The target was a PemK/MazF family toxin of a type II toxin-antitoxin system from Cytophagales: MKKGDILQVQFSFTNQQGSKRRPALVLAVEAPDITVAFITGNLALAQPHDVVLQPNTLNRLSKASLVRVLKLATLDPSQLSGRIGELTDAELVQVNEGLKKGLQF

The starting design was an 81-residue minibinder: HKSPEQIVDIFLSVAADLGLPNPHADQDAVYRAALRVAERYGLDELREQFRRLIRAEPQFFMIDSERELEILLASFERELQ

The two are predicted to dock like this:
Amino acid sequence: MKKGDILQVQFSFTNQQGSKRRPALVLAVEAPDITVAFITGNLALAQPHDVVLQPNTLNRLSKASLVRVLKLATLDPSQLSGRIGELTDAELVQVNEGLKKGLQF
Amino acid sequence: HKSPEQIVDIFLSVAADLGLPNPHADQDAVYRAALRVAERYGLDELREQFRRLIRAEPQFFMIDSERELEILLASFERELQ
């Protein structure tokens, strides 16, 4: 697990409803803590510093998706499940630029 | 005819697809609160009542603006049809 990996975040609700899974981008790993930014297929949520990703063979996204650079969470491994894919180097550059501007560095 | 549980599943699935659930919230509390809304109110009332729930319990979701709130509620309403 490393920066640039795309993983599923698992939300467990009570009983018979099962779990919900949503993609997130790994930004940092400091074991046991994993810091992620959430990914959504709803491009209408875009803020100026958010990054639009197009599907490709590395990221394995099914459609154009949005990295929400200010929707951050620090999670532990029990909240994460399968790895979907990873960003290309170019996509990582875009995300780093979005993070710098969104976090006001 | 959707059951209250089905309504809550739709709402929470839409929120999750948008990346809005707070992963540090008490998920049982979120589910129970949403279920109480779905059990108490008719379909035509759900958009407003879920808005009130989200505003009353800001720790349940990572919603930072009225725009995000309205997108969630509009998406929920669309899926509920």
């Amino acid at each position: 697990m490393k920066k640039g990996d795309i993983l599923q975040v698992q939300f467990s609700f009570t009983n018979q409803q099962g779990s919900k899974r949503r993609p997130a981008l790994v930004l940092a790993v400091e074991a046991p803590d994993i810091t992620v930014a959430f990914i959504t297929g709803n491009l209408a949520l875009a803020q100026p510093h958010d990054v639009v990703l197009q599907p490709n063979t590395l990221n394995r996204l099914s459609k154009a998706s949005l990295v929400r650079v200010l929707k951050l969470a620090t999670l532990d491994p029990s909240q994460l499940s399968g790895r979907i894919g990873e960003l290309t180097d170019a996509e990582l550059v875009q995300v780093n630029e979005g993070l710098k501007k969104g976090l006001q560095f | 005819h959707k059951s209250p549980e089905q309504i809550v599943d739709i709402f929470l699935s839409v929120a999750a697809d948008l990346g809005l659930p707070n992963p540090h919230a008490d998920q049982d509390a979120v589910y129970r609160a949403a279920l109480r809304v779905a059990e108490r109110y008719g379909l035509d009332e759900l958009r407003e009542q879920f808005r009130r729930l989200i505003r009353a319990e800001p720790q349940f979701f990572m919603i930072d603006s009225e725009r995000e709130l309205e997108i969630l509620l509009a998406s929920f309403e669309r899926e509920l049809q």

The site spanned several target strands and their neighbouring loops and helices. It offered hydrophobic side chains (Phe11, Phe13, Phe38, Leu45, Leu75), positive charges (Lys20, Arg22, Arg68, Lys71) and polar loop residues such as Thr14 and Asn42. All structures and binding outcomes here were computed, and none was measured. Each variant was made from, and compared with, the best design so far, called the parent sequence.

## Variant 1: position 64

The first variant had tyrosine in place of Asp64, a binder loop residue that formed a salt bridge with target Lys71. Predicted affinity was lower. No reliable pose emerged, but a neutral tyrosine could not have kept the charge pairing, which may explain the loss.

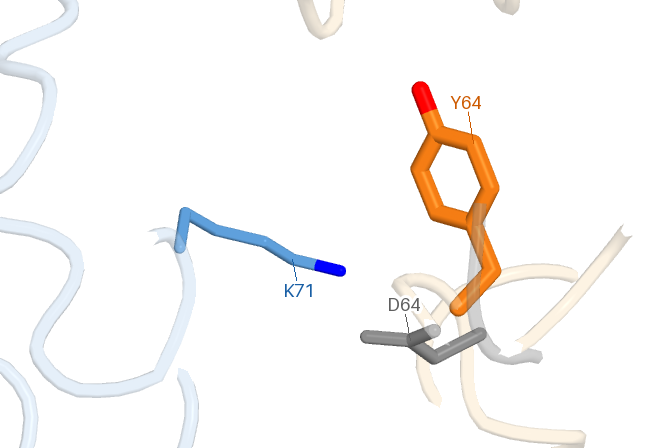
Tyrosine in place of Asp64 near target Lys71, with the old side chain gray, the new one orange and the target residue blue. These views use one predicted model apiece and draw its polar contacts as dashes; the text goes by what most predictions agree on, which may be fewer bonds.

## Variant 2: positions 12 and 18

The binder's first helix received lysine in place of Leu12 and alanine in place of Leu18. Leu12 had rested against target Phe13, and Leu18 against target Asn42 and Leu45. Predicted binding was weaker, and the binder's placement was uncertain. Lost hydrophobic packing was a plausible cause, though the replacements could not be judged separately.

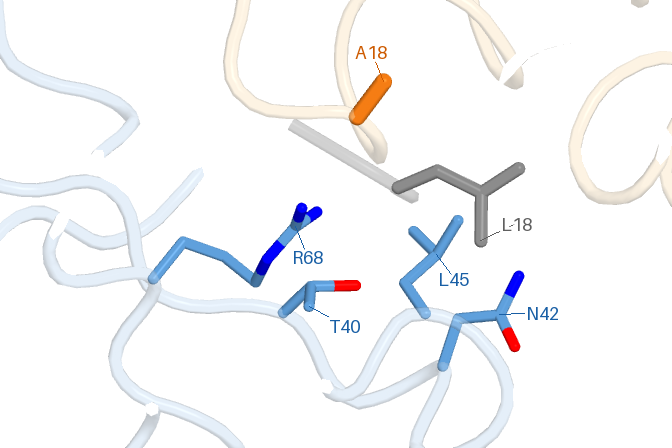
Alanine in place of Leu18, with target Thr40, Asn42, Leu45 and Arg68.

## Variant 3: position 12

Next came tyrosine in place of Leu12 alone, at the contact with target Phe13. This was a poorer predicted binder, with no dependable structure to inspect. Taken with the lysine variant, it hinted that a compact, nonpolar side chain suited this position.

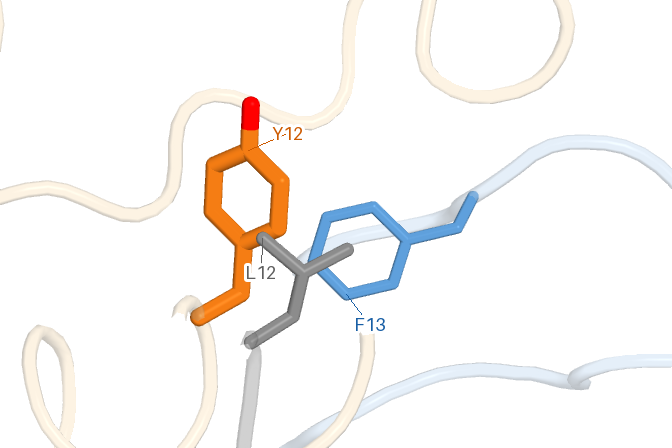
Tyrosine in place of Leu12 beside target Phe13, with the variant laid onto the parent's pose.

## Variant 4: positions 13 and 28

This variant combined glutamine in place of Ser13 with threonine in place of Asp28. Ser13, in the first helix, had hydrogen-bonded to target Lys20 and made a backbone hydrogen bond with target Arg22. Asp28, in the second helix, had hydrogen-bonded to target Thr14. Predicted affinity decreased. The new contacts could not be established, but either replacement might have spoiled the geometry of a short polar contact.

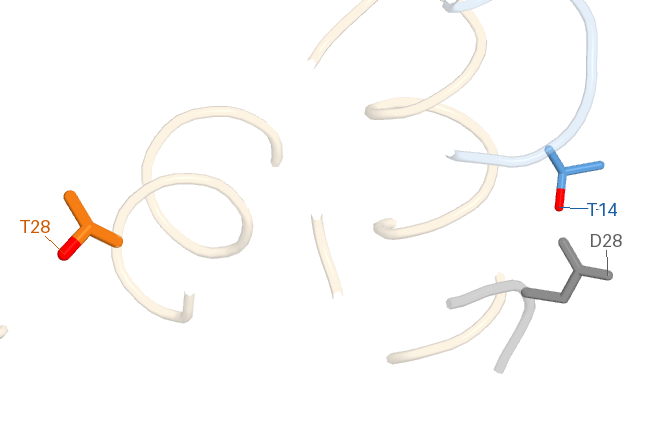
Threonine in place of Asp28 near target Thr14, with the variant superimposed on the parent's pose.

## Variant 5: position 64

Isoleucine went in place of Asp64, the salt-bridge partner of target Lys71. Predicted binding was weaker, and the pose was again unreliable. Both an aromatic and an aliphatic replacement had now fallen short, suggesting that the negative charge mattered.

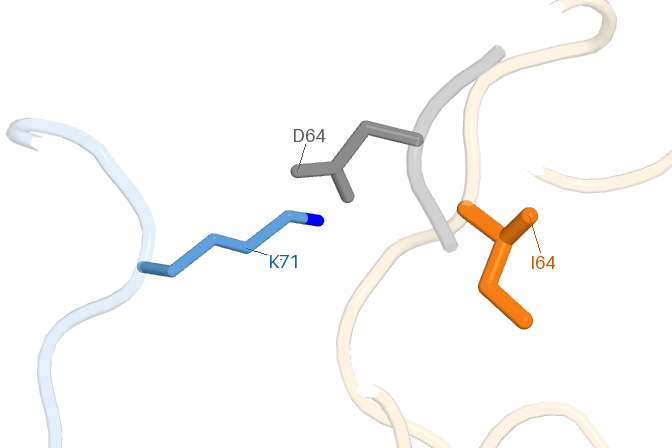
Isoleucine in place of Asp64, with target Lys71.

## Variant 6: positions 16 and 18

The first helix took isoleucine in place of Ala16 and aspartate in place of Leu18. Ala16 had touched target Lys20 and Arg22, with a backbone hydrogen bond to the latter, while Leu18 had lain against target Asn42 and Leu45. The modelled interface improved, and this became the parent sequence.

Ile16 still touched target Lys20 and Arg22 and also reached Phe11 and Phe13, although its backbone bond was gone. Asp18 hydrogen-bonded to target Asn42 and stayed against Leu45. Elsewhere, binder Gln27 gained a hydrogen bond to the target Ser12 backbone and binder Glu68 met target Leu45, while binder Asp9 lost its salt bridge with target Lys20. Better cover of the aromatic rings, a polar partner for the asparagine, or both could have produced the gain.

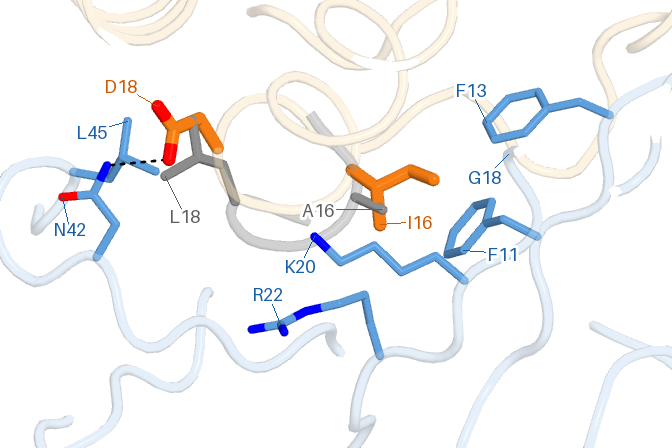
Isoleucine in place of Ala16 and aspartate in place of Leu18, among target Phe11, Phe13, Lys20, Arg22, Asn42 and Leu45.

## Variant 7: position 18

Tyrosine was tried in place of the new Asp18, which contacted target Asn42 and Leu45. Predicted affinity was lower. Tyr18 kept those contacts and added a backbone hydrogen bond with target Arg68, and the first helix regained contacts with target Lys20 and Arg22. However, binder Pro21, Met62 and Glu68 came away from target Phe11, Phe38 and Leu45, respectively. Accommodating the ring may have cost more packing than it supplied.

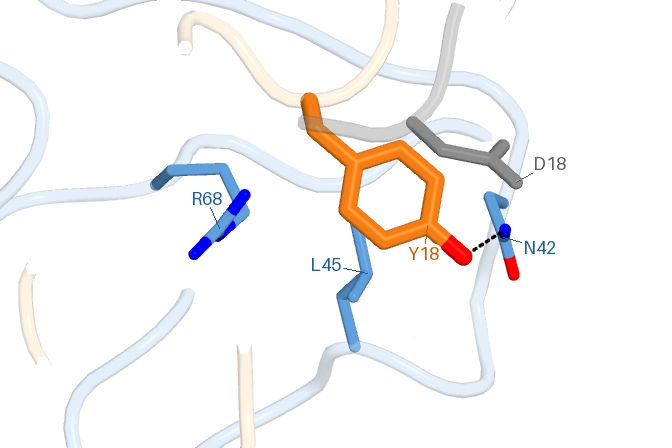
Tyrosine in place of Asp18, with target Asn42, Leu45 and Arg68.

## Variant 8: position 21

The loop after the first helix received asparagine in place of Pro21, which had sat against target Phe11. Predicted affinity decreased sharply. Asn21 found no lasting partner, the binder shifted, and hydrogen bonds to target Asn42 and the Ser12 and Thr74 backbones disappeared. A polar amide was probably a poor substitute for proline's hydrocarbon ring beside a phenylalanine.

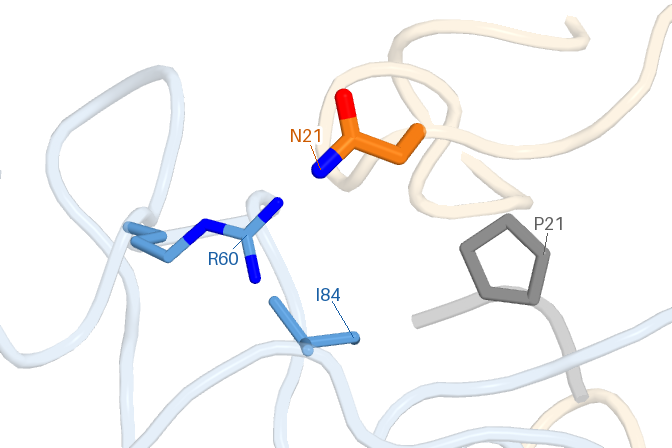
Asparagine in place of Pro21, with the parent binder laid onto the new pose and target Arg60 and Ile84 drawn.

## Variant 9: position 21

Glutamine in place of Pro21 put a longer amide at the same contact with target Phe11. Predicted binding was much weaker. Gln21 did not settle against the target either, and the binder moved, giving up its hydrogen bond to target Asn42 and packing against target Leu75 and Ser12. Extra length apparently could not make up for lost nonpolar contact or loop rigidity.

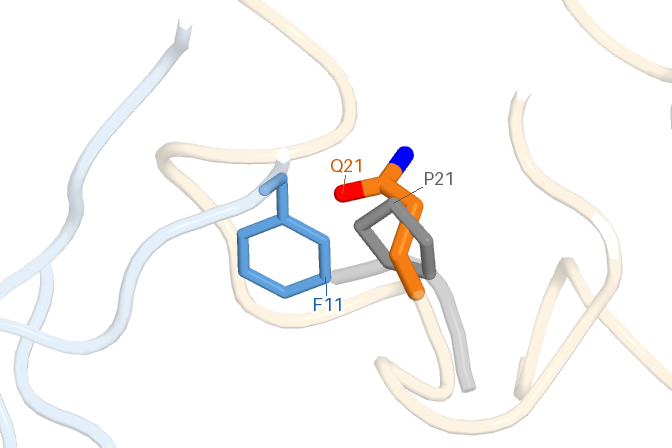
Glutamine in place of Pro21, with target Phe11.

## Variant 10: position 21

Phenylalanine in place of Pro21 brought an aromatic ring to the contact with target Phe11. Predicted affinity was much higher, and the replacement joined Ile16 and Asp18 in the parent sequence. Phe21 lay against both Phe11 and Phe13 of the target, although binder Gln27 lost its packing against target Ser12. Set beside the two amides, this suggested that the position needed hydrophobic surface more than proline's rigidity, and that a broad ring covered the aromatic patch more fully.

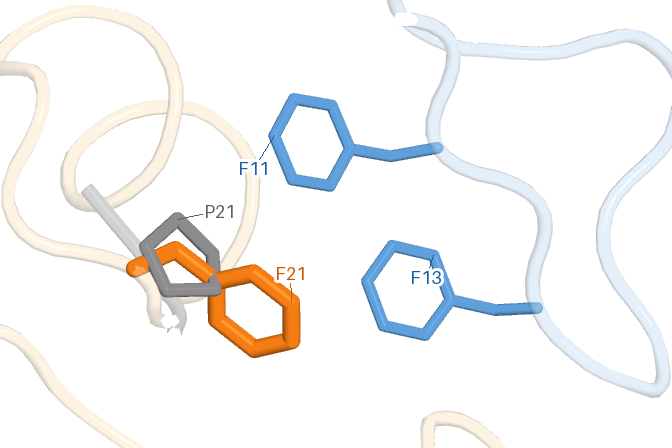
Phenylalanine in place of Pro21, with target Phe11 and Phe13.

## Variant 11: position 6

This variant had glutamate in place of Gln6, a first-helix residue with no consistent target contact. Predicted affinity was essentially unchanged, and the parent sequence stayed. Binder Ser13 gained packing against target Lys20, but Glu6 remained unengaged, probably too distant for its charge to matter.

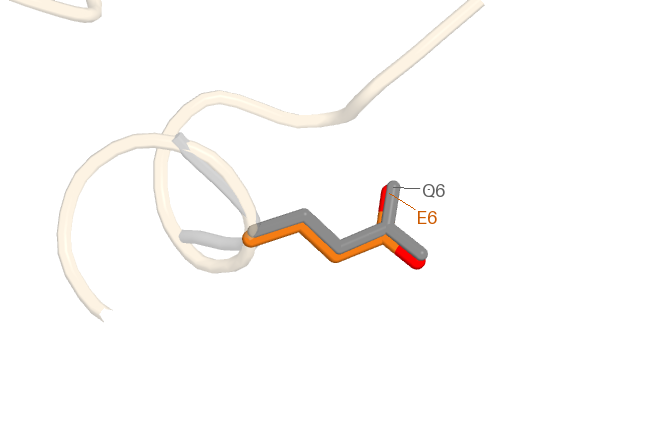
Glutamate in place of Gln6, with no target residue near enough to draw.

## Variant 12: positions 13 and 18

Aspartate in place of Ser13 was paired with histidine in place of Asp18. Ser13 had hydrogen-bonded to target Lys20, while Asp18 had bonded to target Asn42 and packed against it and Leu45. The modelled interface deteriorated. His18 preserved the old contacts, whereas Asp13 merely touched target Lys20, with no hydrogen bond or salt bridge despite their opposite charges. Either that lost bond or the lost charge at binder position 18 could have been responsible.

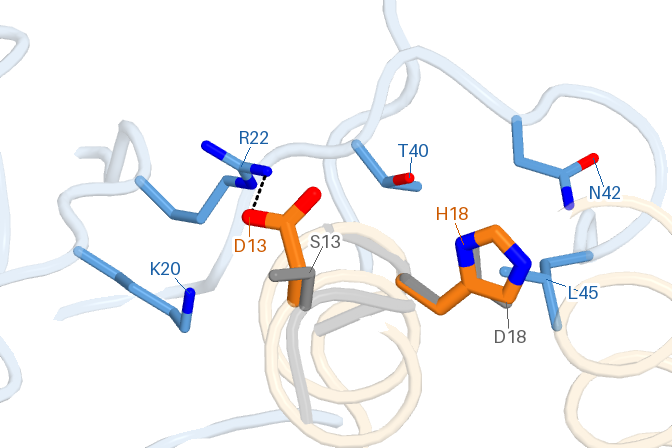
Aspartate in place of Ser13 and histidine in place of Asp18, with target Lys20, Arg22, Thr40, Asn42 and Leu45.

## Variant 13: position 67

The fourth helix took methionine in place of Arg67, which had hydrogen-bonded to the backbone of target Ala44 and Ala46. Predicted binding was about the same, and the replacement was not kept. Met67 only grazed target Gln47, while binder Ile71 gained contact with target Ala44. The arginine's bonds may have been worth little, or the new packing offset them.

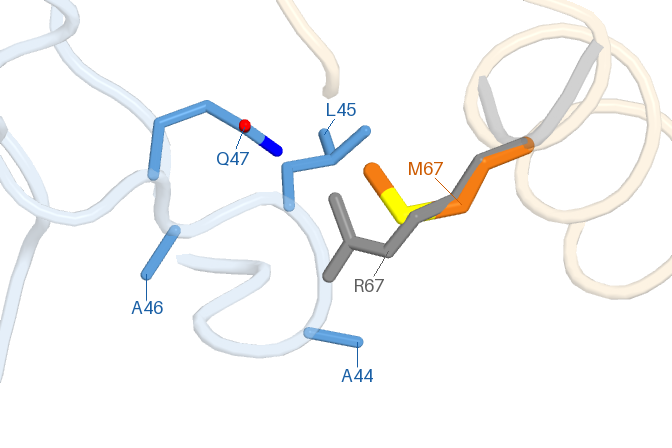
Methionine in place of Arg67, with target Ala44, Leu45, Ala46 and Gln47.

## Variant 14: positions 23 and 64

Two binder loops changed, with arginine in place of Pro23 and asparagine in place of Asp64. Pro23 had nestled among target Phe11, Phe38 and Leu75 and made a backbone hydrogen bond with Gln79. Asp64 had paired with target Lys71. The result was a far poorer predicted binder.

Arg23 touched target Val9, Phe11 and Gln79 and bonded to the Gln10 backbone, but left Phe38 and Leu75. Asn64 scarcely reached target Lys71. Binder Met62 also lost target Phe38, and binder Arg67 its bond to target Ala46. Uncovering the hydrophobic patch and breaking the salt bridge were both plausible causes.

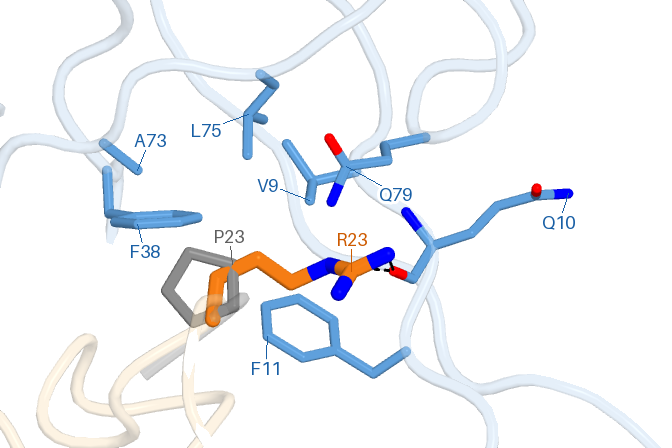
Arginine in place of Pro23, with target Val9, Gln10, Phe11, Phe38, Leu75 and Gln79.

## Variant 15: position 18

Tyrosine in place of Asp18, the neighbour of target Asn42 and Leu45, was tried again, now with binder Phe21 present. Predicted affinity was much lower. Tyr18 made the same contacts as aspartate, and binder Ser13 gained packing against target Lys20, so the contacts did not explain the drop. The packing lost in variant 7 was therefore unlikely to be the whole reason tyrosine fared poorly.

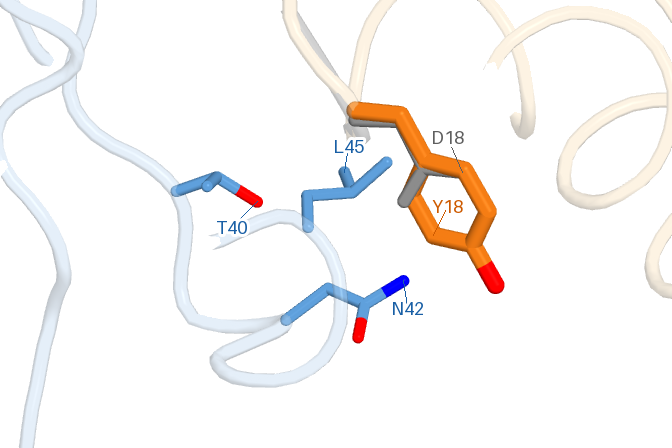
Tyrosine in place of Asp18, with target Thr40, Asn42 and Leu45.

## Variant 16: positions 16 and 71

This variant carried phenylalanine in place of Ile16 and threonine in place of Ile71. Ile16 had contacted target Phe11, Phe13, Lys20 and Arg22, and Ile71, in the fourth helix, target Leu45. The modelled interface deteriorated markedly.

Thr71 kept its contact, while Phe16 lost target Phe13 and reached target Val9 and Arg21 instead. Binder Tyr31 met target Thr14, but binder Gln27 and Asp28 lost their hydrogen bonds to the target Ser12 and Thr14 backbones. The larger ring may have disturbed the fit along that target loop, though a cost from threonine could not be excluded.

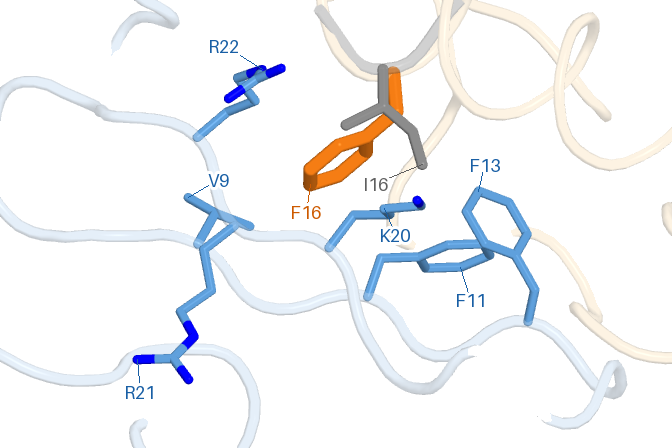
Phenylalanine in place of Ile16, with target Val9, Phe11, Phe13, Lys20, Arg21 and Arg22.

## Variant 17: position 16

Histidine alone went in place of Ile16, between the target's Phe11, Phe13, Lys20 and Arg22. Predicted binding was far weaker. His16 kept all those partners except Phe13, and binder Asp28 lost its bond to the target Thr14 backbone. A flat, polar ring seemed unable to fill the space as branched, nonpolar isoleucine had.

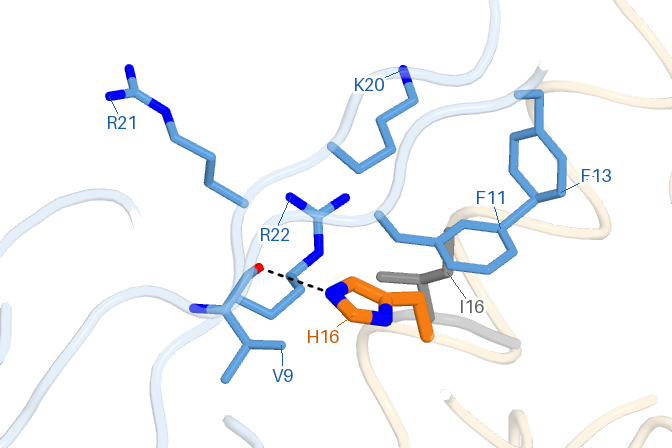
Histidine in place of Ile16, with target Val9, Phe11, Phe13, Lys20, Arg21 and Arg22.

## Variant 18: positions 16 and 24

Phenylalanine in place of Ile16 was combined with glutamine in place of His24. Ile16 had touched target Phe11, Phe13, Lys20 and Arg22, and the loop residue His24 had hydrogen-bonded to the target Thr74 backbone. Predicted affinity decreased greatly. Gln24 kept that bond, but Phe16 and binder Gln27 both lost target Phe13, and the bonds to the target Ser12 and Thr14 backbones broke again. Phenylalanine was never tested alone here, but the recurring pattern pointed to position 16.

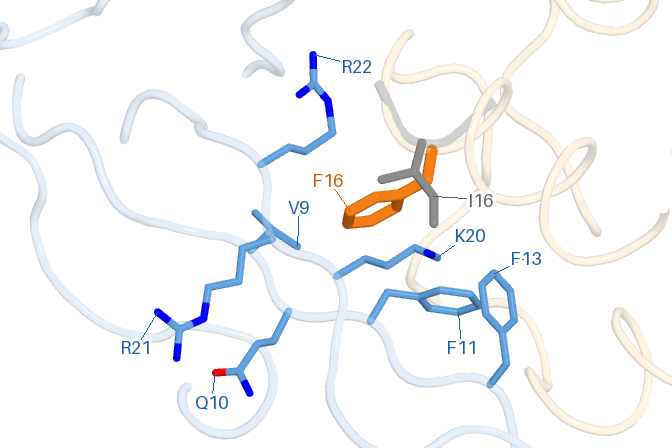
Phenylalanine in place of Ile16, with target Val9, Gln10, Phe11, Phe13, Lys20, Arg21 and Arg22.

## What the predictions favored

The best design was variant 10, a far better predicted binder than the start, with isoleucine in place of Ala16, aspartate in place of Leu18 and phenylalanine in place of Pro21.

Its interface was modelled with confidence, and its sequence was: HKSPEQIVDIFLSVAIDDGLFNPHADQDAVYRAALRVAERYGLDELREQFRRLIRAEPQFFMIDSERELEILLASFERELQ

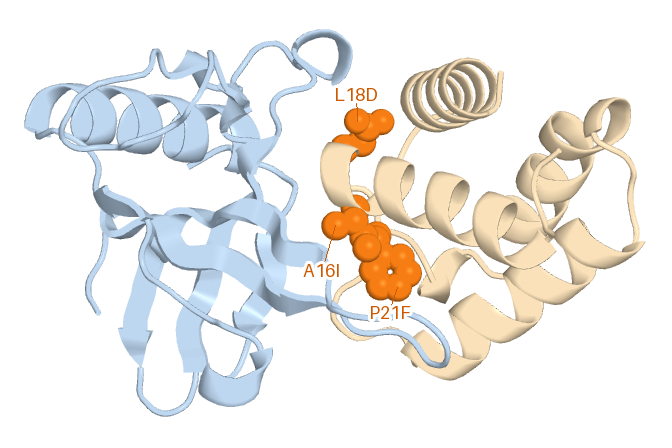
The final complex, with the target pale blue, the binder pale orange and side chains that differ from the start as orange spheres.

Above all, the predictions favored close hydrophobic cover of target Phe11 and Phe13, supplied by an aromatic ring at binder position 21, a branched aliphatic side chain at 16 and leucine at 12. Binder Pro23 and Met62 extended that cover to target Phe38, although neither was tested alone.

Around this core, they favored aspartate at binder position 18, facing target Asn42, and at 64, facing target Lys71. Binder Asp9, Asp17 and Glu68 formed further modelled salt bridges but were never varied, and the hydrogen-bonding Ser13 and Asp28 changed only in paired replacements. Binder positions 6 and 67 each tolerated the one replacement tried.

The predictions argued against amides at binder position 21, rings at 16 or 18, tyrosine at 12 and removal of the charge at 64. New contacts elsewhere did not rescue variants in which position 16 lost touch with target Phe13.